Nanobody mutations at the surface of a 16S rRNA methyltransferase

The target is 16S rRNA (guanine(966)-N(2))-methyltransferase from Geminocystis sp. NIES-3709: MLVNLNAPNQLFIAIKIINFQLLISMRIYGNREIKTLSGKDTRPTTSKVREALFNIWRDEIESASWLDLCAGNGTMGAEALCRGVLEAVAIEKSSIACQIIRENWQKVATKDQKFKVLRGDILERLKSLKGEKFDLIYFDPPYHCDFYDRVLDIITDYQLLQGQIAVEYDPRKSKIKDQQKLQLIQTKFYGNIAINFYQN

The starting binder is a 120-residue nanobody: QVQLQESGGGLVQPGGSLRLSCAASGSISSIFNMGWYRQAPGKQREQVATIFDSGRTNYADSVKGRFTISRDNAKNTVYLQMNSLKPEDTAVYYCNAVWQDPSGDDLNSWGQGTQVTVSS

Folding the sequences together gives this model.
Amino acid sequence: MLVNLNAPNQLFIAIKIINFQLLISMRIYGNREIKTLSGKDTRPTTSKVREALFNIWRDEIESASWLDLCAGNGTMGAEALCRGVLEAVAIEKSSIACQIIRENWQKVATKDQKFKVLRGDILERLKSLKGEKFDLIYFDPPYHCDFYDRVLDIITDYQLLQGQIAVEYDPRKSKIKDQQKLQLIQTKFYGNIAINFYQN
Amino acid sequence: QVQLQESGGGLVQPGGSLRLSCAASGSISSIFNMGWYRQAPGKQREQVATIFDSGRTNYADSVKGRFTISRDNAKNTVYLQMNSLKPEDTAVYYCNAVWQDPSGDDLNSWGQGTQVTVSS
């Protein structure tokens, strides 16, 4: 929403528009439509990573349990739901993003699918999942993240993983230490972005 | 944990009416929305009607003007009044809720479904 800066109400609307993030539509598996903020999930690199990840996991996805760490707008979990996971769980700090995750996942979930959106700090909310196990975990934190190793430690210490975890990072900006409790299966590169796949 | 209990389905002639009810029970902090979806054999699930915590409603084009969704907030119950029923309305109708538990987490729940059959 745009405003003319010549009036008080129009100035307040201009301030809101400067802070305003646009909801845009994008298409995912099965030609399903979801919403995302600022269009980042439609960028060529982001779409390529999503397609490649789900191709790699195509034989694992049906009836799986999915955990989405730093879920953002919930695009990856929405794709997982469209492809047949039985449960999708998200951890996301932003309340606006959590609302978008909830709306996107409600739109695509069928009667046999459950979802849960946990708002909060990833290190705290991961610990609240003690006793749960996930077949597939996707972890895509901000690219200046310094908590890759702490998250992976919690996942292994709490035994949250029973299949594979994919960790997206920019190797120019972040380094993930060699894991002693997780086996690195492969690393895939998509432009400047890398994805490490681990299993127990 | 939330349970959704549906009632009110059945067999009805074309032009008839039915009223579906769905009561939510369990440890609920708030409900963001409740609604009805339906699925006929060989067809994809269709959103029928949704009512939000604001009181705002959404309807599928195929039912607009014939179906009315309403809510009793004191009972956490949603109703679907279905008038002028057509054979095309034959489906299993599922109650859906998106809600917040006492820990502040957002979850969805589905009912088991109730059959509506419209035939001569």

The site is rich in positive charge. It comprises a target helix bearing R102 and Q106, a loop around T110, a strand from K114 to L118, and R125 on another helix. The binder's CDR3 lies along the strand, its CDR1 meets the first helix, and its framework meets the loop. Numbering is sequential along each chain and follows no antibody scheme. Every structure and every gain or loss described here is a computational estimate, not a measurement.

1. The first mutant changes N to L at position 96, D to G at 106 and L to I at 107, all in CDR3. Binder N96 hydrogen-bonds to target Q106, and L107 rests against target K116. Binder D106 forms a salt bridge with target R102 and a backbone hydrogen bond with V117. In the presence of these mutations, predicted binding is greatly diminished. No reliable pose emerges. Leucine cannot replace the amide's hydrogen bond, and glycine may loosen the loop.

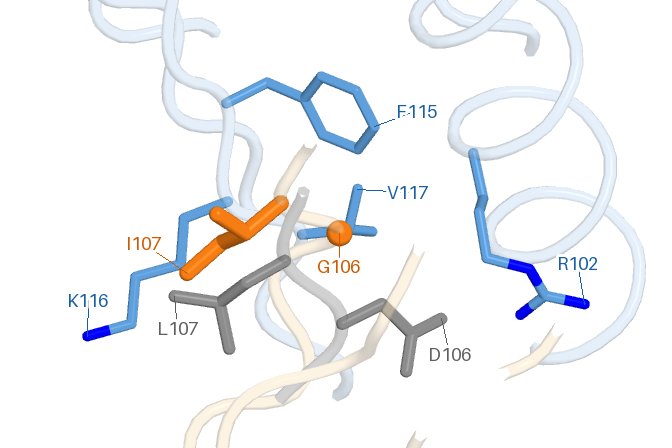
D106G and L107I laid onto the starting pose near target R102, K116 and V117, with old side chains gray, new ones orange and target residues blue. In every panel, a dashed line is a polar contact in that particular model; the text goes by what most predictions agree on, which may be fewer bonds.

2. This mutant changes N to I at position 33, in CDR1, and N to G at 96. Both asparagines hydrogen-bond to target Q106. Owing to the pair, the modelled complex weakens sharply. Its pose is uncertain, but neither new side chain can hydrogen-bond, so the target glutamine probably loses both partners.

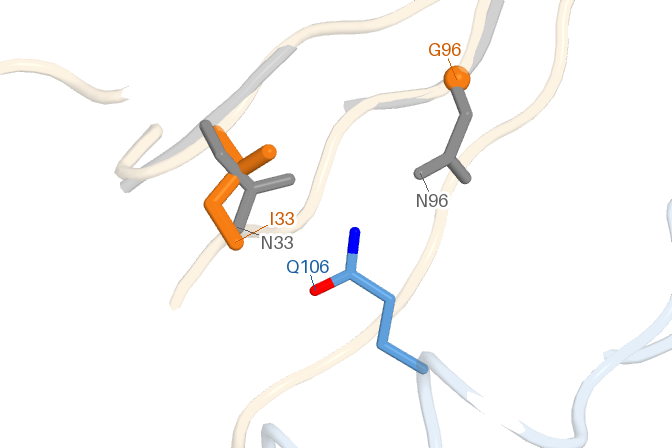
N33I and N96G laid onto the starting pose beside target Q106.

3. Here D goes to S at position 105, D to L at 106 and L to T at 107. Binder D105 lies against target K116 and L118 and pairs with R125, while its neighbors touch R102, V117 and K116. The triple change hurts predicted binding badly. The binder cannot be placed with confidence. Stripping two acids from a loop that faces arginines is a plausible cause.

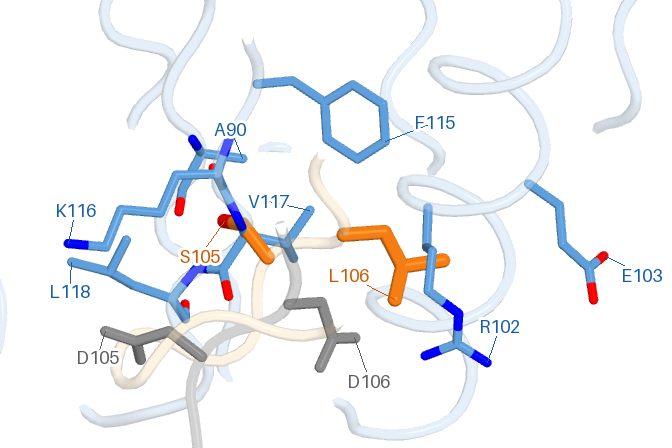
D106L and D105S laid onto the starting pose near target R102, K116, V117 and L118.

4. Consider F to L at position 32, in CDR1, with D to F at 106. Both original side chains touch target R102, the aspartate through a salt bridge. The pair is predicted to worsen binding greatly. No dependable pose results, and this mutant alone cannot separate the loss of a ring from the loss of a charge.

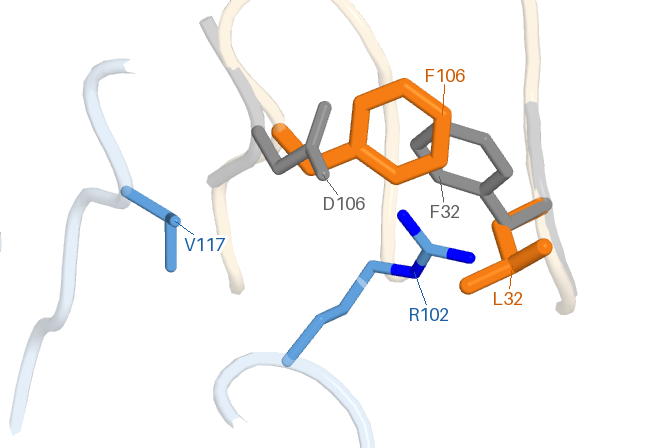
D106F and F32L laid onto the starting pose beside target R102 and V117.

5. This mutant combines S to L at position 29, T to I at 57 and D to F at 106. Only the aspartate has steady target contacts, with R102 and V117. In the presence of these mutations, predicted binding is enhanced, and all three pass into the running best. Binder F106 lies against R102 and keeps the backbone bond to V117, while L29 and I57 make no lasting contact. Binder F32 now also reaches target Q99 and E103, and binder F52 reaches E103. An aromatic face can suit arginine's flat guanidinium group, though the credit cannot be apportioned. Since mutant 4 also carries F106, suspicion there shifts to L32.

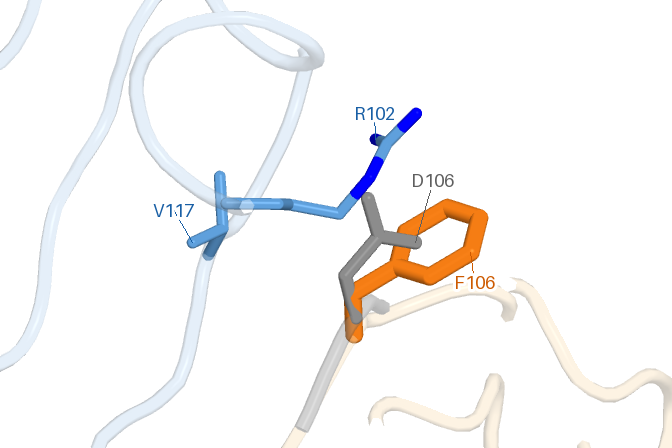
D106F beside target R102 and V117.

6. Next, F goes to L at position 32 and N to Q at 33. In the running best, F32 spans target Q99, R102 and E103, and N33 bonds to target Q106. Owing to these mutations, the modelled complex weakens markedly. L32 touches only R102, and Q33 moves its hydrogen bond to that arginine. Binder F106 gains contacts, but binder F52 loses its contact with E103 and binder R56 its salt bridge there. Leucine may be too small to cover the helix as the ring does.

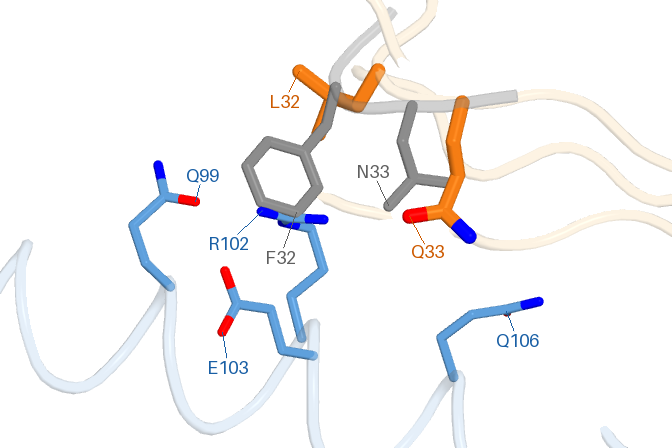
F32L and N33Q beside target Q99, R102, E103 and Q106.

7. This mutant changes N to D at position 33, F to Q at 106 and L to T at 107. The original side chains meet target Q106, R102 and K116, respectively. The combined change severely hurts predicted binding. No trustworthy pose remains. Two hydrophobic side chains become polar, which may cost packing against the long arginine and lysine side chains.

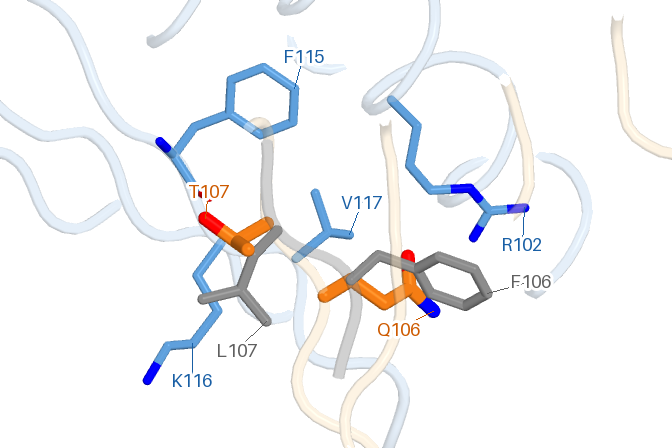
F106Q and L107T laid onto the running best's pose near target R102, K116 and V117.

8. Consider F to K at position 32 with N to G at 33, replacing the ring on the target helix and an amide bonded to target Q106. The pair is predicted to worsen binding. K32 touches R102 but brings a like charge close to it, which is probably unfavorable. G33 still bonds to target Q106 through its backbone. In the framework, binder Y37 gains backbone partners in target K107 and A109, while binder R45 loses its bonds to V108 and A109.

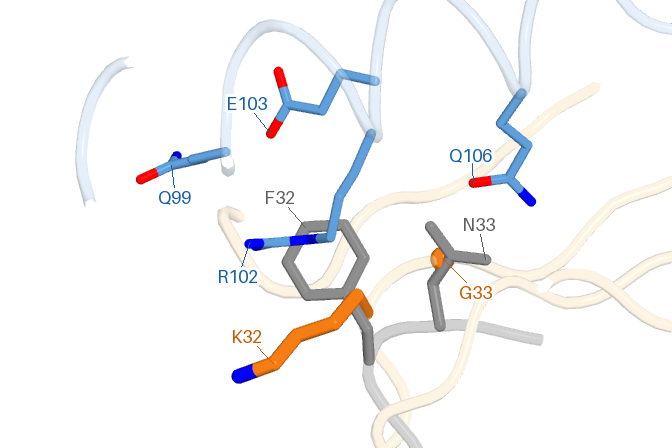
F32K and N33G beside target Q99, R102, E103 and Q106.

9. Here D goes to S at position 53 and R to Y at 56, both in CDR2, and F returns to D at 106. D53 has no steady contact, R56 pairs with target E103, and F106 covers R102. In the presence of these mutations, predicted binding is much diminished. The pose shifts, Y56 meets target N4, and binder F32 leaves Q99 and E103. D106 regains its salt bridge with R102, which apparently cannot offset the lost ring and the lost pairing with E103.

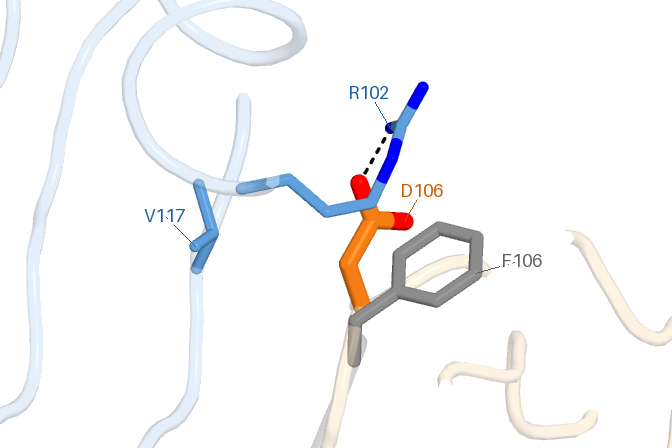
F106D beside target R102 and V117.

10. This mutant changes N to T at position 96, V to P at 98 and D to N at 105. N96 bonds to target Q106, V98 nestles among target R102, Q106 and F115, and D105 pairs with R125. Owing to these mutations, the modelled complex weakens drastically. Its geometry is unresolved. Proline may distort CDR3, threonine has a shorter reach, and asparagine lacks the charge for a salt bridge.

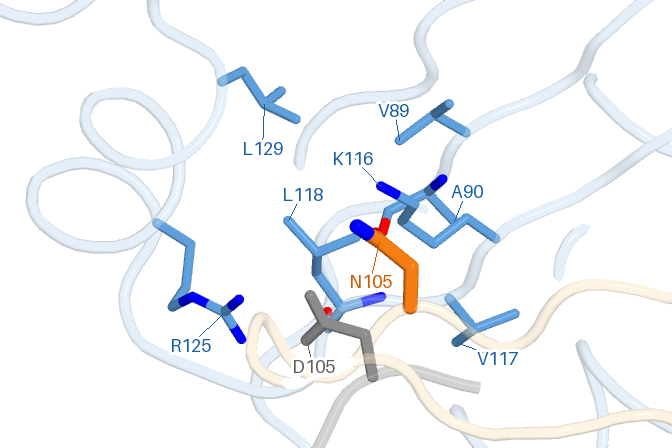
D105N laid onto the running best's pose near target K116, L118 and R125.

11. Now F goes to K at position 32 and L to D at 107, replacing side chains that lie on the target helix and on K116. The double change hurts predicted binding heavily. No convincing pose is found. An acid near K116 might seem attractive, but it sacrifices leucine's packing, and K32 may again repel R102.

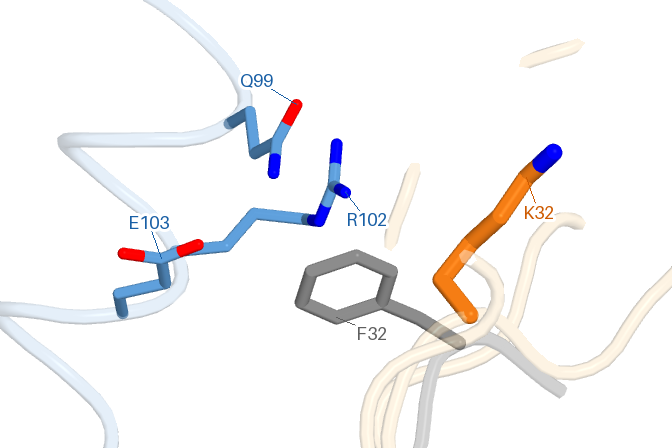
F32K with target Q99, R102 and E103.

12. Consider F to D at position 32, D to S at 105 and N to F at 108. F32 covers the helix, D105 pairs with target R125, and N108 hydrogen-bonds to the backbone of target Q113 and F115. The set is predicted to worsen binding greatly. D32 gains a salt bridge with R102, but S105 touches only K116. F108 lies against target Q106, A109 and F115 without the former hydrogen bonds. The new contacts seem a poor exchange for those anchors.

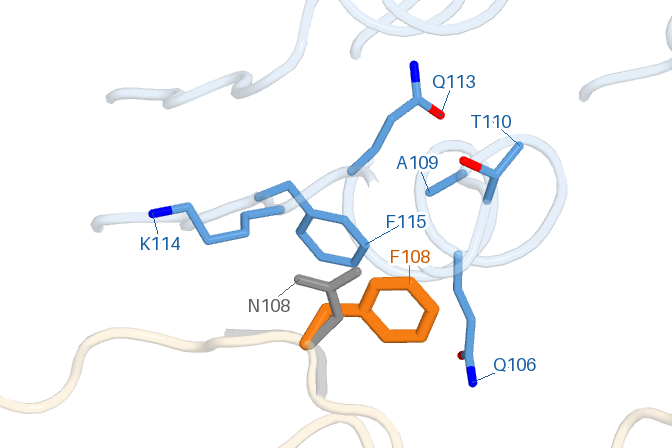
N108F among target Q106, A109, Q113, K114 and F115.

13. This mutant changes D to T at position 105 and F to Y at 106, the residues facing target R125 and R102. In the presence of the pair, predicted binding is sharply diminished. Y106 keeps the phenylalanine's contacts, and T105 still touches target K116 and L118. The missing salt bridge to R125 is the likeliest cause, although a penalty from the tyrosine hydroxyl cannot be excluded.

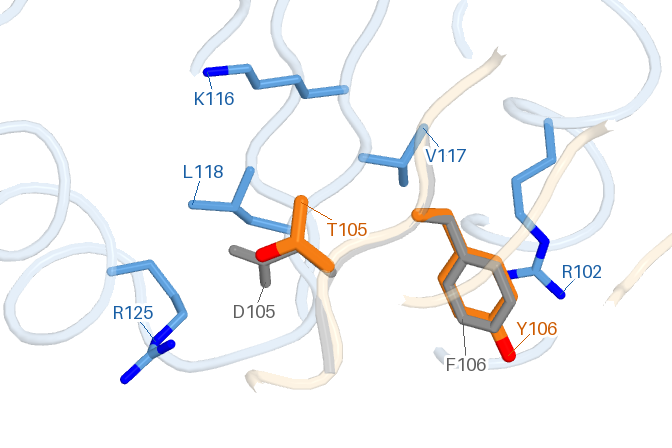
F106Y and D105T near target R102, K116, V117, L118 and R125.

14. Here F goes to Q at position 106 and L to I at 107, which lie against target R102 and K116. Owing to these mutations, the modelled complex weakens greatly. The binder has no well-defined pose. Glutamine lacks the aromatic face, and isoleucine's branching near the backbone may fit poorly along the strand.

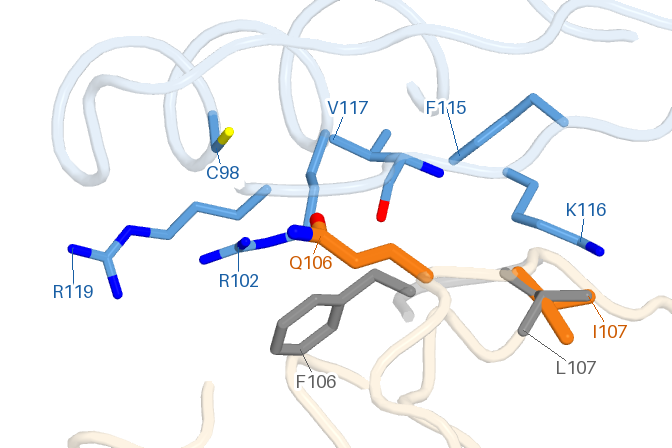
F106Q and L107I laid onto the running best's pose near target R102, K116 and V117.

15. This mutant changes N to Q at position 33 and N to E at 58, in CDR2. N33 hydrogen-bonds to target Q106, and N58 has no steady contact. The double change helps predicted binding greatly, and both mutations enter the running best. Q33 now packs against target Q106 without the hydrogen bond, while E58 sits near the like-charged target E103. These contacts do not explain the gain. Because mutant 6 also carries Q33, its loss points again to L32.

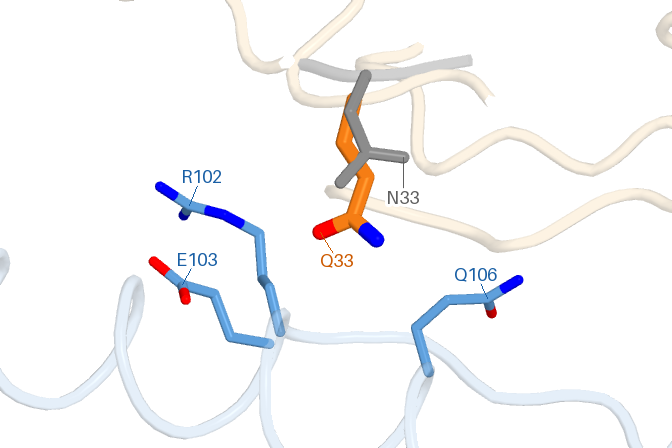
N33Q beside target R102, E103 and Q106.

Mutant 15 is the best design overall, with a confidently modelled interface and far better predicted binding than the start. It carries S29L, N33Q, T57I, N58E and D106F: QVQLQESGGGLVQPGGSLRLSCAASGSILSIFQMGWYRQAPGKQREQVATIFDSGRIEYADSVKGRFTISRDNAKNTVYLQMNSLKPEDTAVYYCNAVWQDPSGDFLNSWGQGTQVTVSS

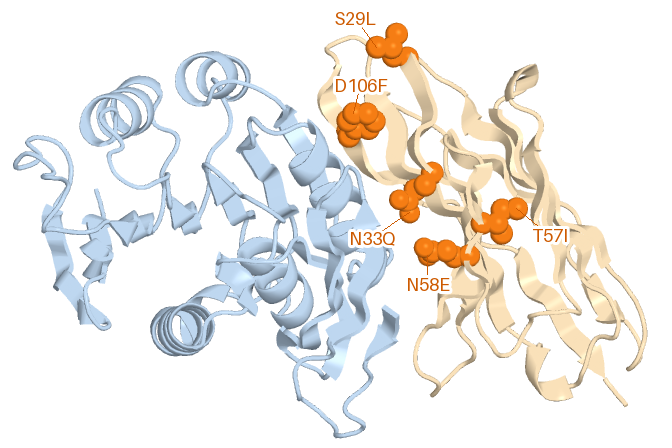
The final complex, with the target pale blue, the binder pale orange and the side chains that differ from the start as orange spheres.

The predictions favor phenylalanines at binder positions 32 and 106, both against target R102, with V98 packed nearby. They favor amides at 33 and 96 facing target Q106, and R56 paired with target E103. Along the target strand, they favor an acid at binder position 105 for R125, a backbone bond from 106 to V117, leucine at 107 against K116, and asparagine at 108 bonded to the target backbone. Binder R45, Y94 and W110, never mutated here, hold the target loop.

The predictions disfavor a smaller or charged residue at binder position 32, a neutral one at 105, and replacement of N96 or L107. Every mutant carries several mutations, so each preference is an inference. Despite the site's positive charge, a new salt bridge to R102 does not by itself ensure better predicted binding, and the best designs cover that arginine with aromatic rings.